User: A binder to this thioesterase from Acidimicrobiia faces a mixed surface: a strand with backbone hydrogen bonds to satisfy, beside helices bearing both nonpolar and acidic residues.

Target: MSNSPLAVYRASVLESWIDYNGHMNEGYYAVAFGDATDAYLIHAGFDDRYRIDIGGTFYTVETHIRYLRELQLGDPLLFRTTVLGVDAKKLHLFHSMVHETAGFEAATQEAFLLHVDMGVAKVTPMADDLLGSMESDRDAHSHHWPEGAGNSIRSLRSSQ

Starting minibinder: MSDRPFVKEFTFRLERFPDGTGKAHVEGSFFEPTDDPELAAKQRKEIIRLFAEIMMKLALRPR

Folding the sequences together gives this model.
């Protein structure tokens, strides 16, 4: 079972994520995926120092989530992140959410993000060091995409 | 665990306008197939409302 090369985020299913049926609510799967995106961004160099010295924000413009299995309170989660694409202004990520001890994939997220200056609402290039880090991850991942990755984001499909 | 006849999936697309406002477009299989259209409509409305709130405020917040 070869999958995402980056395991930058872990979590446990929180009580506040549980609906009245005792299972993790679909919206909170997306919240957990957002936390995995934060962890990847920090891994790549988008940290407090970058925000102070350079600025910028990553803004999701499209995401697709597939829910494969229900999760319960306290379930241990491992997130595997693949960089599918990146250029100076755009980041394309795929996350797999795995139940760490049981070994099953609970959900996946594909996300397309832009680097923006929120003060003027404009897409702006990320700093060269950040771009270089993400390009290195993209290149490392280019021959090992998880099954189904790259197929879900309408904004990136060539058939328009 | 091995029986998954329907995979739930959702797509959010966020349109951003020059004045800083935006719209979210949500597509997905929010409901299981059913022959009870009133139940299906109620479930869809409630699921979409809660899901959109969580997505906009929490999951897709600017980073």
């Amino acid at each position: 079972m070869s999958n995402s090369p980056l395991a930058v985020y872990r979590a446990s299913v929180l009580e506040s994520w549980i609906d009245y049926n005792g299972h993790m609510n679909e919206g909170y799967y997306a919240v957990a995926f957002g936390d995995a995106t934060d962890a990847y961004l920090i891994h790549a160099g988008f940290d407090d120092r970058y925000r102070i010295d350079i600025g910028g924000t990553f803004y999701t413009v499209e995401t697709h989530i597939r829910y494969l299995r229900e999760l319960q309170l306290g379930d241990p989660l491992l997130f595997r992140t693949t960089v599918l694409g990146v250029d100076a202004k755009k980041l394309h990520l795929f996350h797999s959410m795995v139940h760490e001890t049981a070994g099953f994939e609970a959900a996946t997220q594909e996300a397309f993000l832009l680097h923006v200056d929120m003060g003027v609402a404009k897409v702006t290039p990320m700093a060269d060091d950040l771009l270089g880090s993400m390009e290195s991850d993209r290149d490392a991942h280019s021959h090992h995409w998880p099954e189904g990755a790259g197929n879900s984001i309408r904004s990136l499909r060539s058939s328009q | 665990m091995s029986d998954r006849p329907f995979v739930k999936e959702f797509t959010f697309r966020l349109e951003r306008f020059p004045d800083g406002t935006g719209k979210a477009h949500v597509e997905g299989s929010f409901f299981e197939p059913t022959d009870d259209p009133e139940l299906a409509a109620k479930q869809r409305k409630e699921i979409i409302r809660l899901f959109a709130e969580i997505m906009m405020k929490l999951a897709l917040r600017p980073r």

How do they meet?

Advisor: The binder's first strand pairs with the target strand, its helix covers target Gly27, Ala30 and Val31, and its tail reaches target Asp38. All structures and outcomes here are computed, with no experimental support.

User: With the start as the working design, evaluate Lys8Trp, Phe12Thr, Leu14Phe and Phe51Pro together. Lys8 forms a salt bridge with target Glu26, Phe12 and Leu14 pair with the target strand, and Phe51 rests on target Glu26 and Gly27.

Advisor: This mutant probably underperforms. No reliable pose emerges, so the cause is uncertain, though proline may disrupt the helix and tryptophan cannot keep the salt bridge.

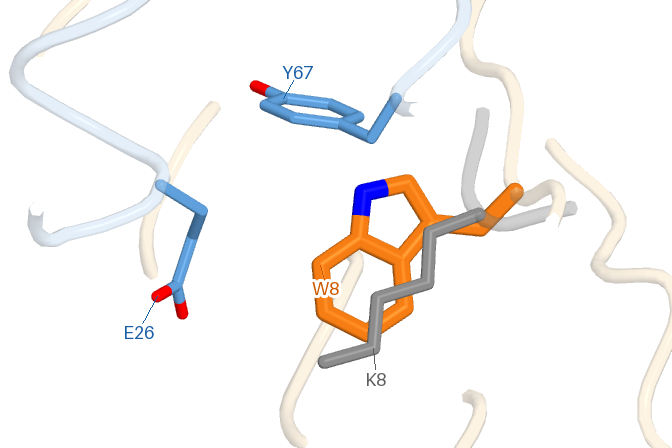
Lys8Trp near target Glu26 and Tyr67, with the old side chain gray, the new orange and target residues blue. Throughout, dashed lines are the polar contacts of just the one model drawn; the text counts only contacts that most of the models share.

User: Phe10 touches target Tyr67, and Arg63 pairs with target Asp38. Claim: Phe10Met with Arg63Tyr is predicted to bind better. Agree?

Advisor: Disagree; predicted binding is about equal, so the working design stays. The pose shifts, Met10 loses the Tyr67 contact, and Tyr63 nestles against target Leu41, Phe58 and Leu113. That packing may offset the lost salt bridge.

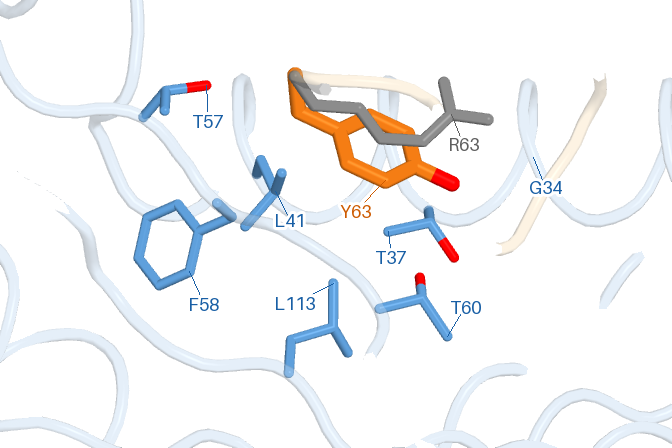
Arg63Tyr near target Leu41, Phe58 and Leu113.

User: Rate Arg16Glu, Glu27Lys, Pro62Lys and Arg63His. Arg16 touches target Tyr59, which Pro62 grazes, while Glu27 and Arg63 pair with target Arg154 and Asp38, respectively.

Advisor: Harmful, most likely. The binder cannot be placed confidently, perhaps because two salt bridges lose their binder partners.

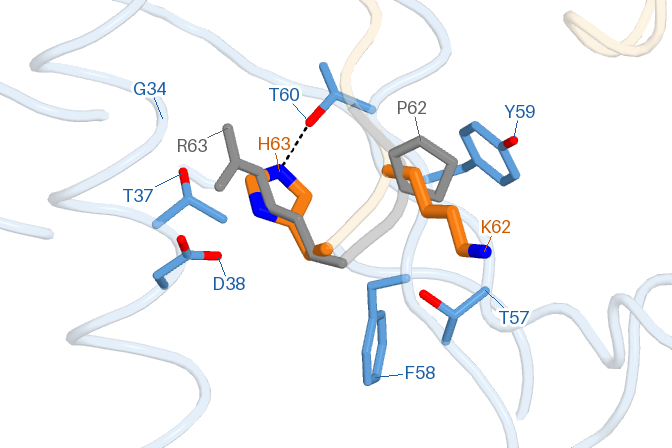
Arg63His and Pro62Lys near target Asp38, Phe58 and Tyr59.

User: Is predicted binding more or less avid for Val7Leu with Phe10Tyr, Phe12Arg and Ile54Val? Val7 grazes target Tyr67, Phe10 and Phe12 pair with target Ile65 and Thr63, and Ile54 covers target Gly27.

Advisor: Far less avid, by prediction, and without a dependable pose. Arg12 may put charge where nonpolar packing is needed, but it is only one of four edits.

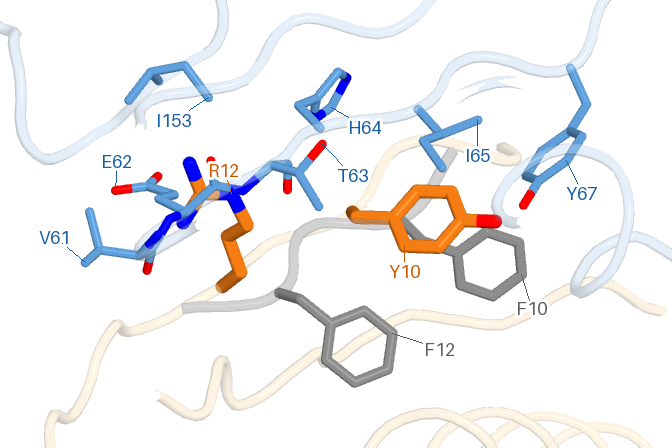
Phe10Tyr and Phe12Arg overlaid on the earlier pose, near target Thr63, Ile65 and Tyr67.

User: Evaluate Val7Gln. This strand valine only brushes target Tyr67 and Leu68.

Advisor: It probably matches the working design and is not kept. Gln7 leans on target Leu68, apparently adding little.

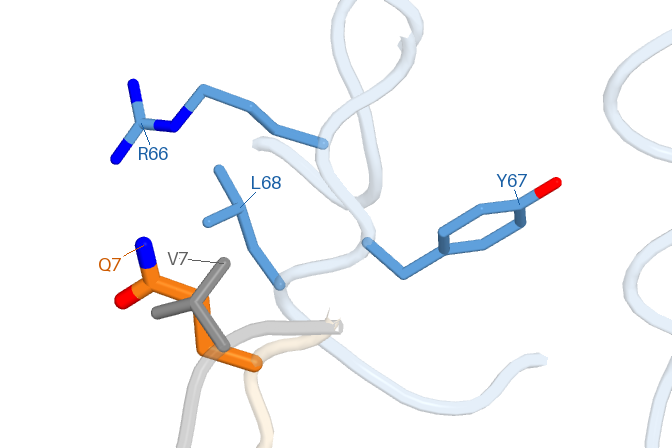
Val7Gln near target Arg66, Tyr67 and Leu68.

User: Arg16 lies against target Tyr59, while helix residue Glu53 has no steady contact. Claim: Arg16Glu with Glu53Lys improves predicted binding.

Advisor: Disagree; modelled binding is worse, with no settled pose. Glutamate may replace arginine poorly against the aromatic ring, though Glu53Lys could also contribute.

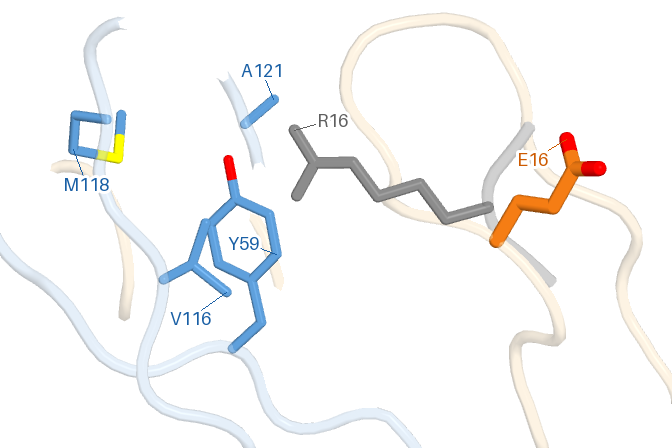
Arg16Glu near target Tyr59, Met118 and Ala121.

User: Rate Arg4Glu, Val7Leu, Phe12Lys and Arg63Phe. Arg4 has no steady partner, Val7 skims target Leu68, Phe12 pairs with target Thr63, and Arg63 with target Asp38.

Advisor: Very harmful, most likely. No trustworthy pose results. Adding charge at binder position 12 and removing it from the tail are both plausible causes.

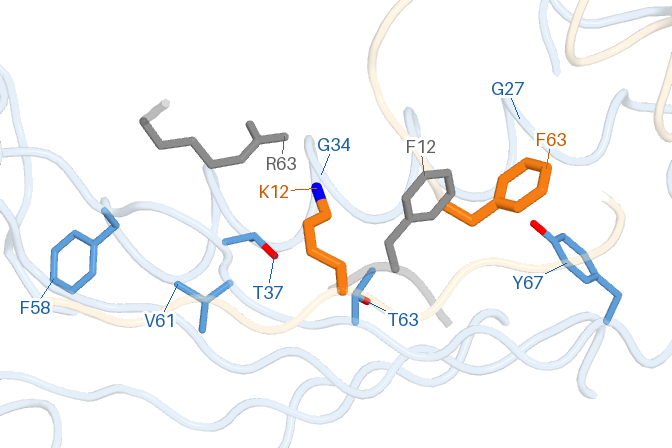
Arg63Phe and Phe12Lys overlaid on the earlier pose, near target Phe58 and Thr63.

User: Is computed binding more or less avid with Lys8Arg, Phe12Gln, Arg16Lys and Arg61Ala? The originals meet target Glu26, Thr63, Tyr59 and Asp38, respectively.

Advisor: Less avid, as modelled, and the pose is uncertain. Two swaps preserve charge, so losing the Phe12 ring or the Arg61 salt bridge seems the likelier cause.

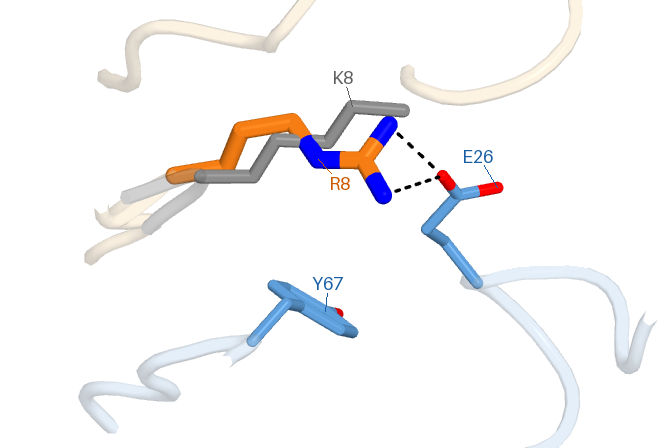
Lys8Arg near target Glu26 and Tyr67.

User: Evaluate Lys8Ile alone. Besides pairing with target Glu26, Lys8 lies against target Tyr67 and hydrogen-bonds to its backbone.

Advisor: It probably underperforms by a wide margin, with no reliable placement. Isoleucine suits strands, so the loss suggests that lysine's charge and reach matter here.

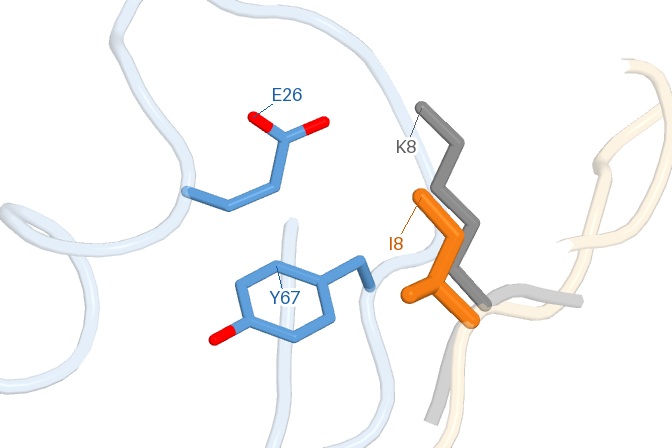
Lys8Ile near target Glu26 and Tyr67.

User: Claim: the mutant with Phe10Tyr, Phe12Ser, Arg13Asp and Ala59Trp is predicted to bind better. Both phenylalanines pair with the target strand, Arg13 touches target Glu62, and Ala59 sits on target Ala30 and Val31.

Advisor: Disagree; expected binding is worse and the pose unresolved. Aspartate might repel target Glu62, and tryptophan might crowd the target helix.

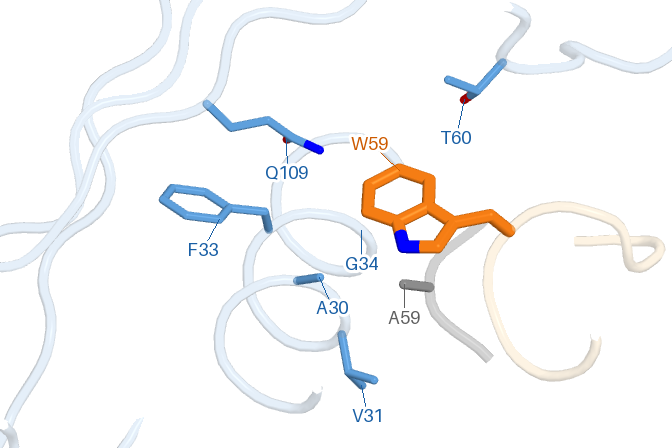
Ala59Trp overlaid on the earlier pose, near target Ala30, Val31 and Gly34.

User: Rate Phe10Met with Gly22Tyr. Phe10 meets target Ile65 and Tyr67, while Gly22, in the second strand, has no steady contact.

Advisor: Highly beneficial, most likely, and this becomes the working design. Met10 keeps both contacts, and Tyr22 gains none. The pose shifts, with binder Arg4 replacing Lys8 as the salt-bridge partner of target Glu26. Tyrosine may stabilize the binder's sheet better than flexible glycine, but neither edit is tested alone.

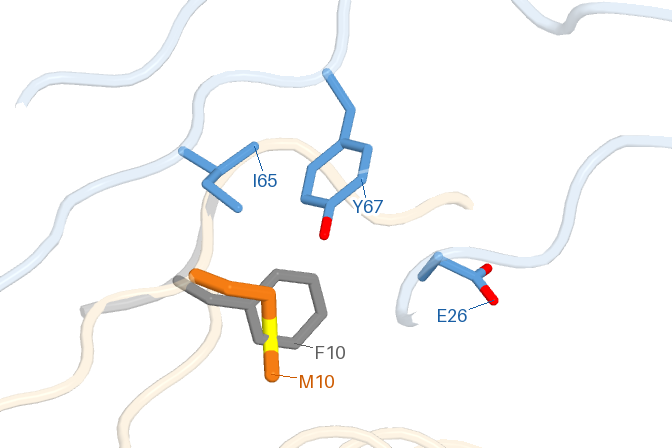
Phe10Met near target Glu26, Ile65 and Tyr67.

User: Does adding Phe6Lys, His25Tyr, Glu27Lys and Pro62Lys raise or lower modelled affinity? Phe6 now touches target Glu70, and Pro62 target Thr57, Tyr59 and Met118. The other two lack steady contacts.

Advisor: Predicted affinity falls sharply. The pose moves, and none of the new residues holds a target contact, so lost packing in both loops may be responsible.

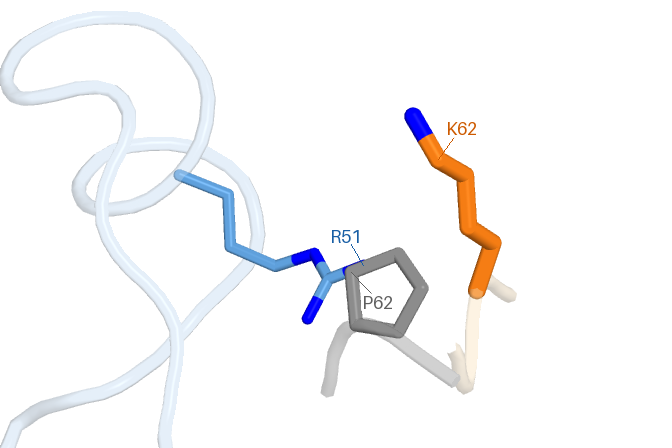
Pro62Lys near target Arg51, with the old binder overlaid on the new pose.

User: Evaluate Arg61Trp. This tail arginine forms a salt bridge with target Asp38.

Advisor: It probably falls far below the working design. Trp61 rests on target Thr60 in a shifted pose, and that packing apparently cannot replace the charge pair.

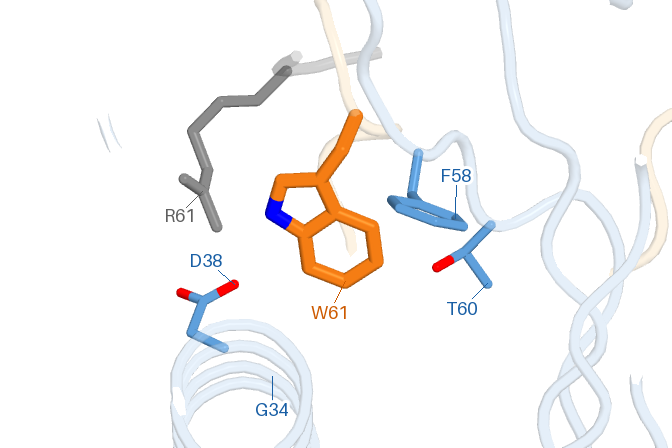
Arg61Trp near target Asp38 and Thr60.

User: Loop residue Phe6 leans on target Glu70. Claim: Phe6Ile is expected to make a better binder.

Advisor: Agree; it is predicted to bind better and is carried forward. Ile6 settles against target Arg66 and Leu68, and binder Val7 gains a backbone hydrogen bond with target Tyr67. Longer strand pairing may outweigh the loss of binder Arg4's salt bridge.

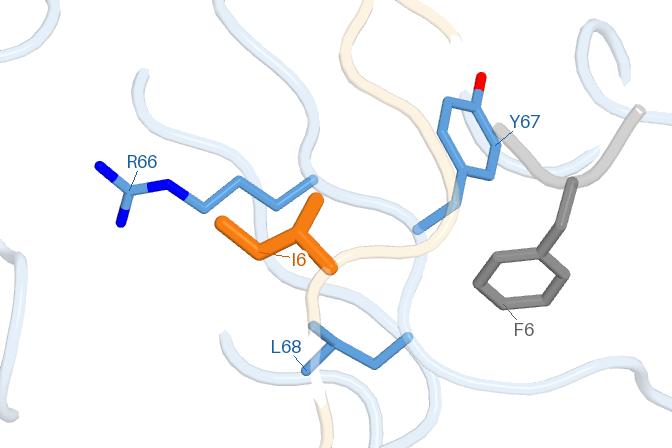
Phe6Ile near target Arg66, Tyr67 and Leu68, with the old binder overlaid on the new pose.

User: Rate Ile6Val, Leu14Ile, Arg16Leu and Leu50Phe. Ile6 has those contacts, Leu14 pairs with target Val61, and Arg16 and Leu50 only graze target Tyr59 and Asn25, respectively.

Advisor: Beneficial, most likely, and all four join the working design. Val6 keeps the same partners, Ile14 adds packing against target Val61, Leu16 reaches target Ala121, and Phe50 covers target Asn25, Gly27 and Tyr28. Broader nonpolar contact may explain the gain, though no single edit can be credited.

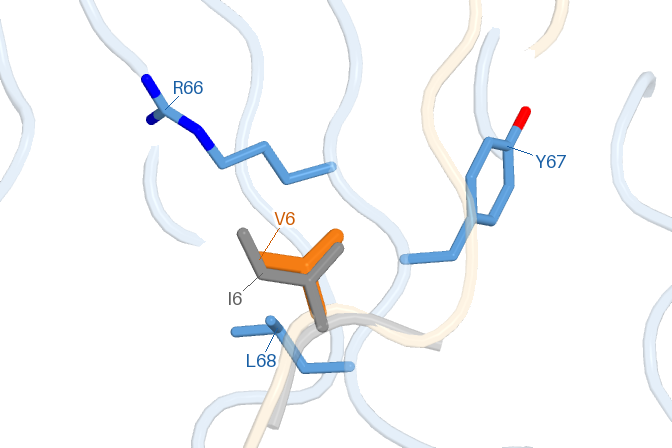
Ile6Val near target Arg66, Tyr67 and Leu68.

User: Helix residue Ile47 touches target Glu26. Does Ile47His make modelled binding more or less avid?

Advisor: Far less avid, by prediction. His47 adds a hydrogen bond to target Glu26, but binder Phe50 loses target Tyr28. Burying a polar ring may cost more than the bond returns.

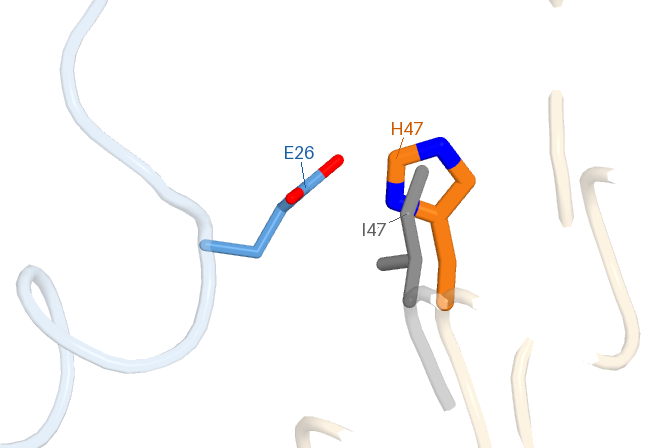
Ile47His near target Glu26.

User: Evaluate Glu9Gln. Strand residue Glu9 hydrogen-bonds to target His64 and touches target Arg66.

Advisor: It probably underperforms. Gln9 keeps His64 but loses Arg66, suggesting that negative charge helps beside that target arginine.

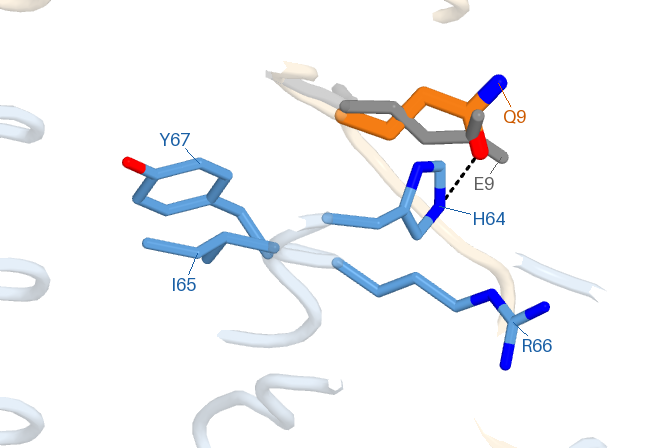
Glu9Gln near target His64 and Arg66.

User: Which design ranks highest overall?

Advisor: The one carrying Phe6Val, Phe10Met, Leu14Ile, Arg16Leu, Gly22Tyr and Leu50Phe. It is predicted to bind far better than the start, with a confidently modelled interface.

Sequence: MSDRPVVKEMTFRIELFPDGTYKAHVEGSFFEPTDDPELAAKQRKEIIRFFAEIMMKLALRPR

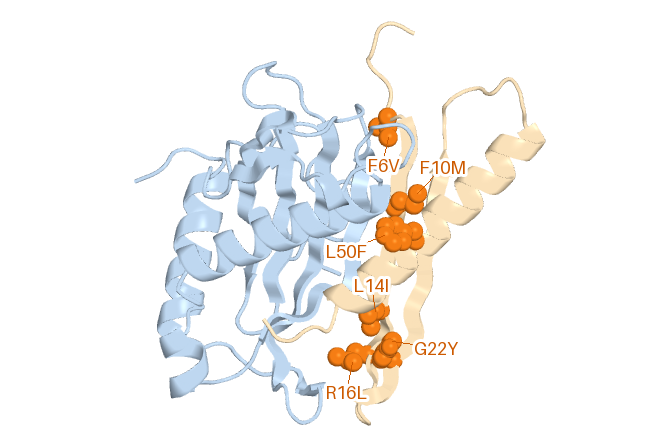
The final complex, with the target pale blue, the binder pale orange and side chains changed from the start as orange spheres.

User: What does this target want from a binder?

Advisor: The predictions favor a strand, binder positions 7 to 14, paired along target Val61 to Tyr67, with a branched nonpolar residue just before it at position 6. They favor matching charges: binder Lys8 by target Glu26, Glu9 by target Arg66, and Arg61 by target Asp38. Binder Arg63 also meets Asp38, though tyrosine there is tolerated in one double mutant.

On the binder helix, they favor nonpolar side chains at 47, 50, 51, 54 and 58, covering target Asn25 to Val31. Binder Met10, Ile14, Leu16, Tyr22 and Phe50 have support only in combination with other edits.

They disfavor removing the charge at binder position 8, 9 or 61, and placing histidine at 47. Every mutant with a polar replacement for binder Phe12 also fares worse, although none isolates that edit.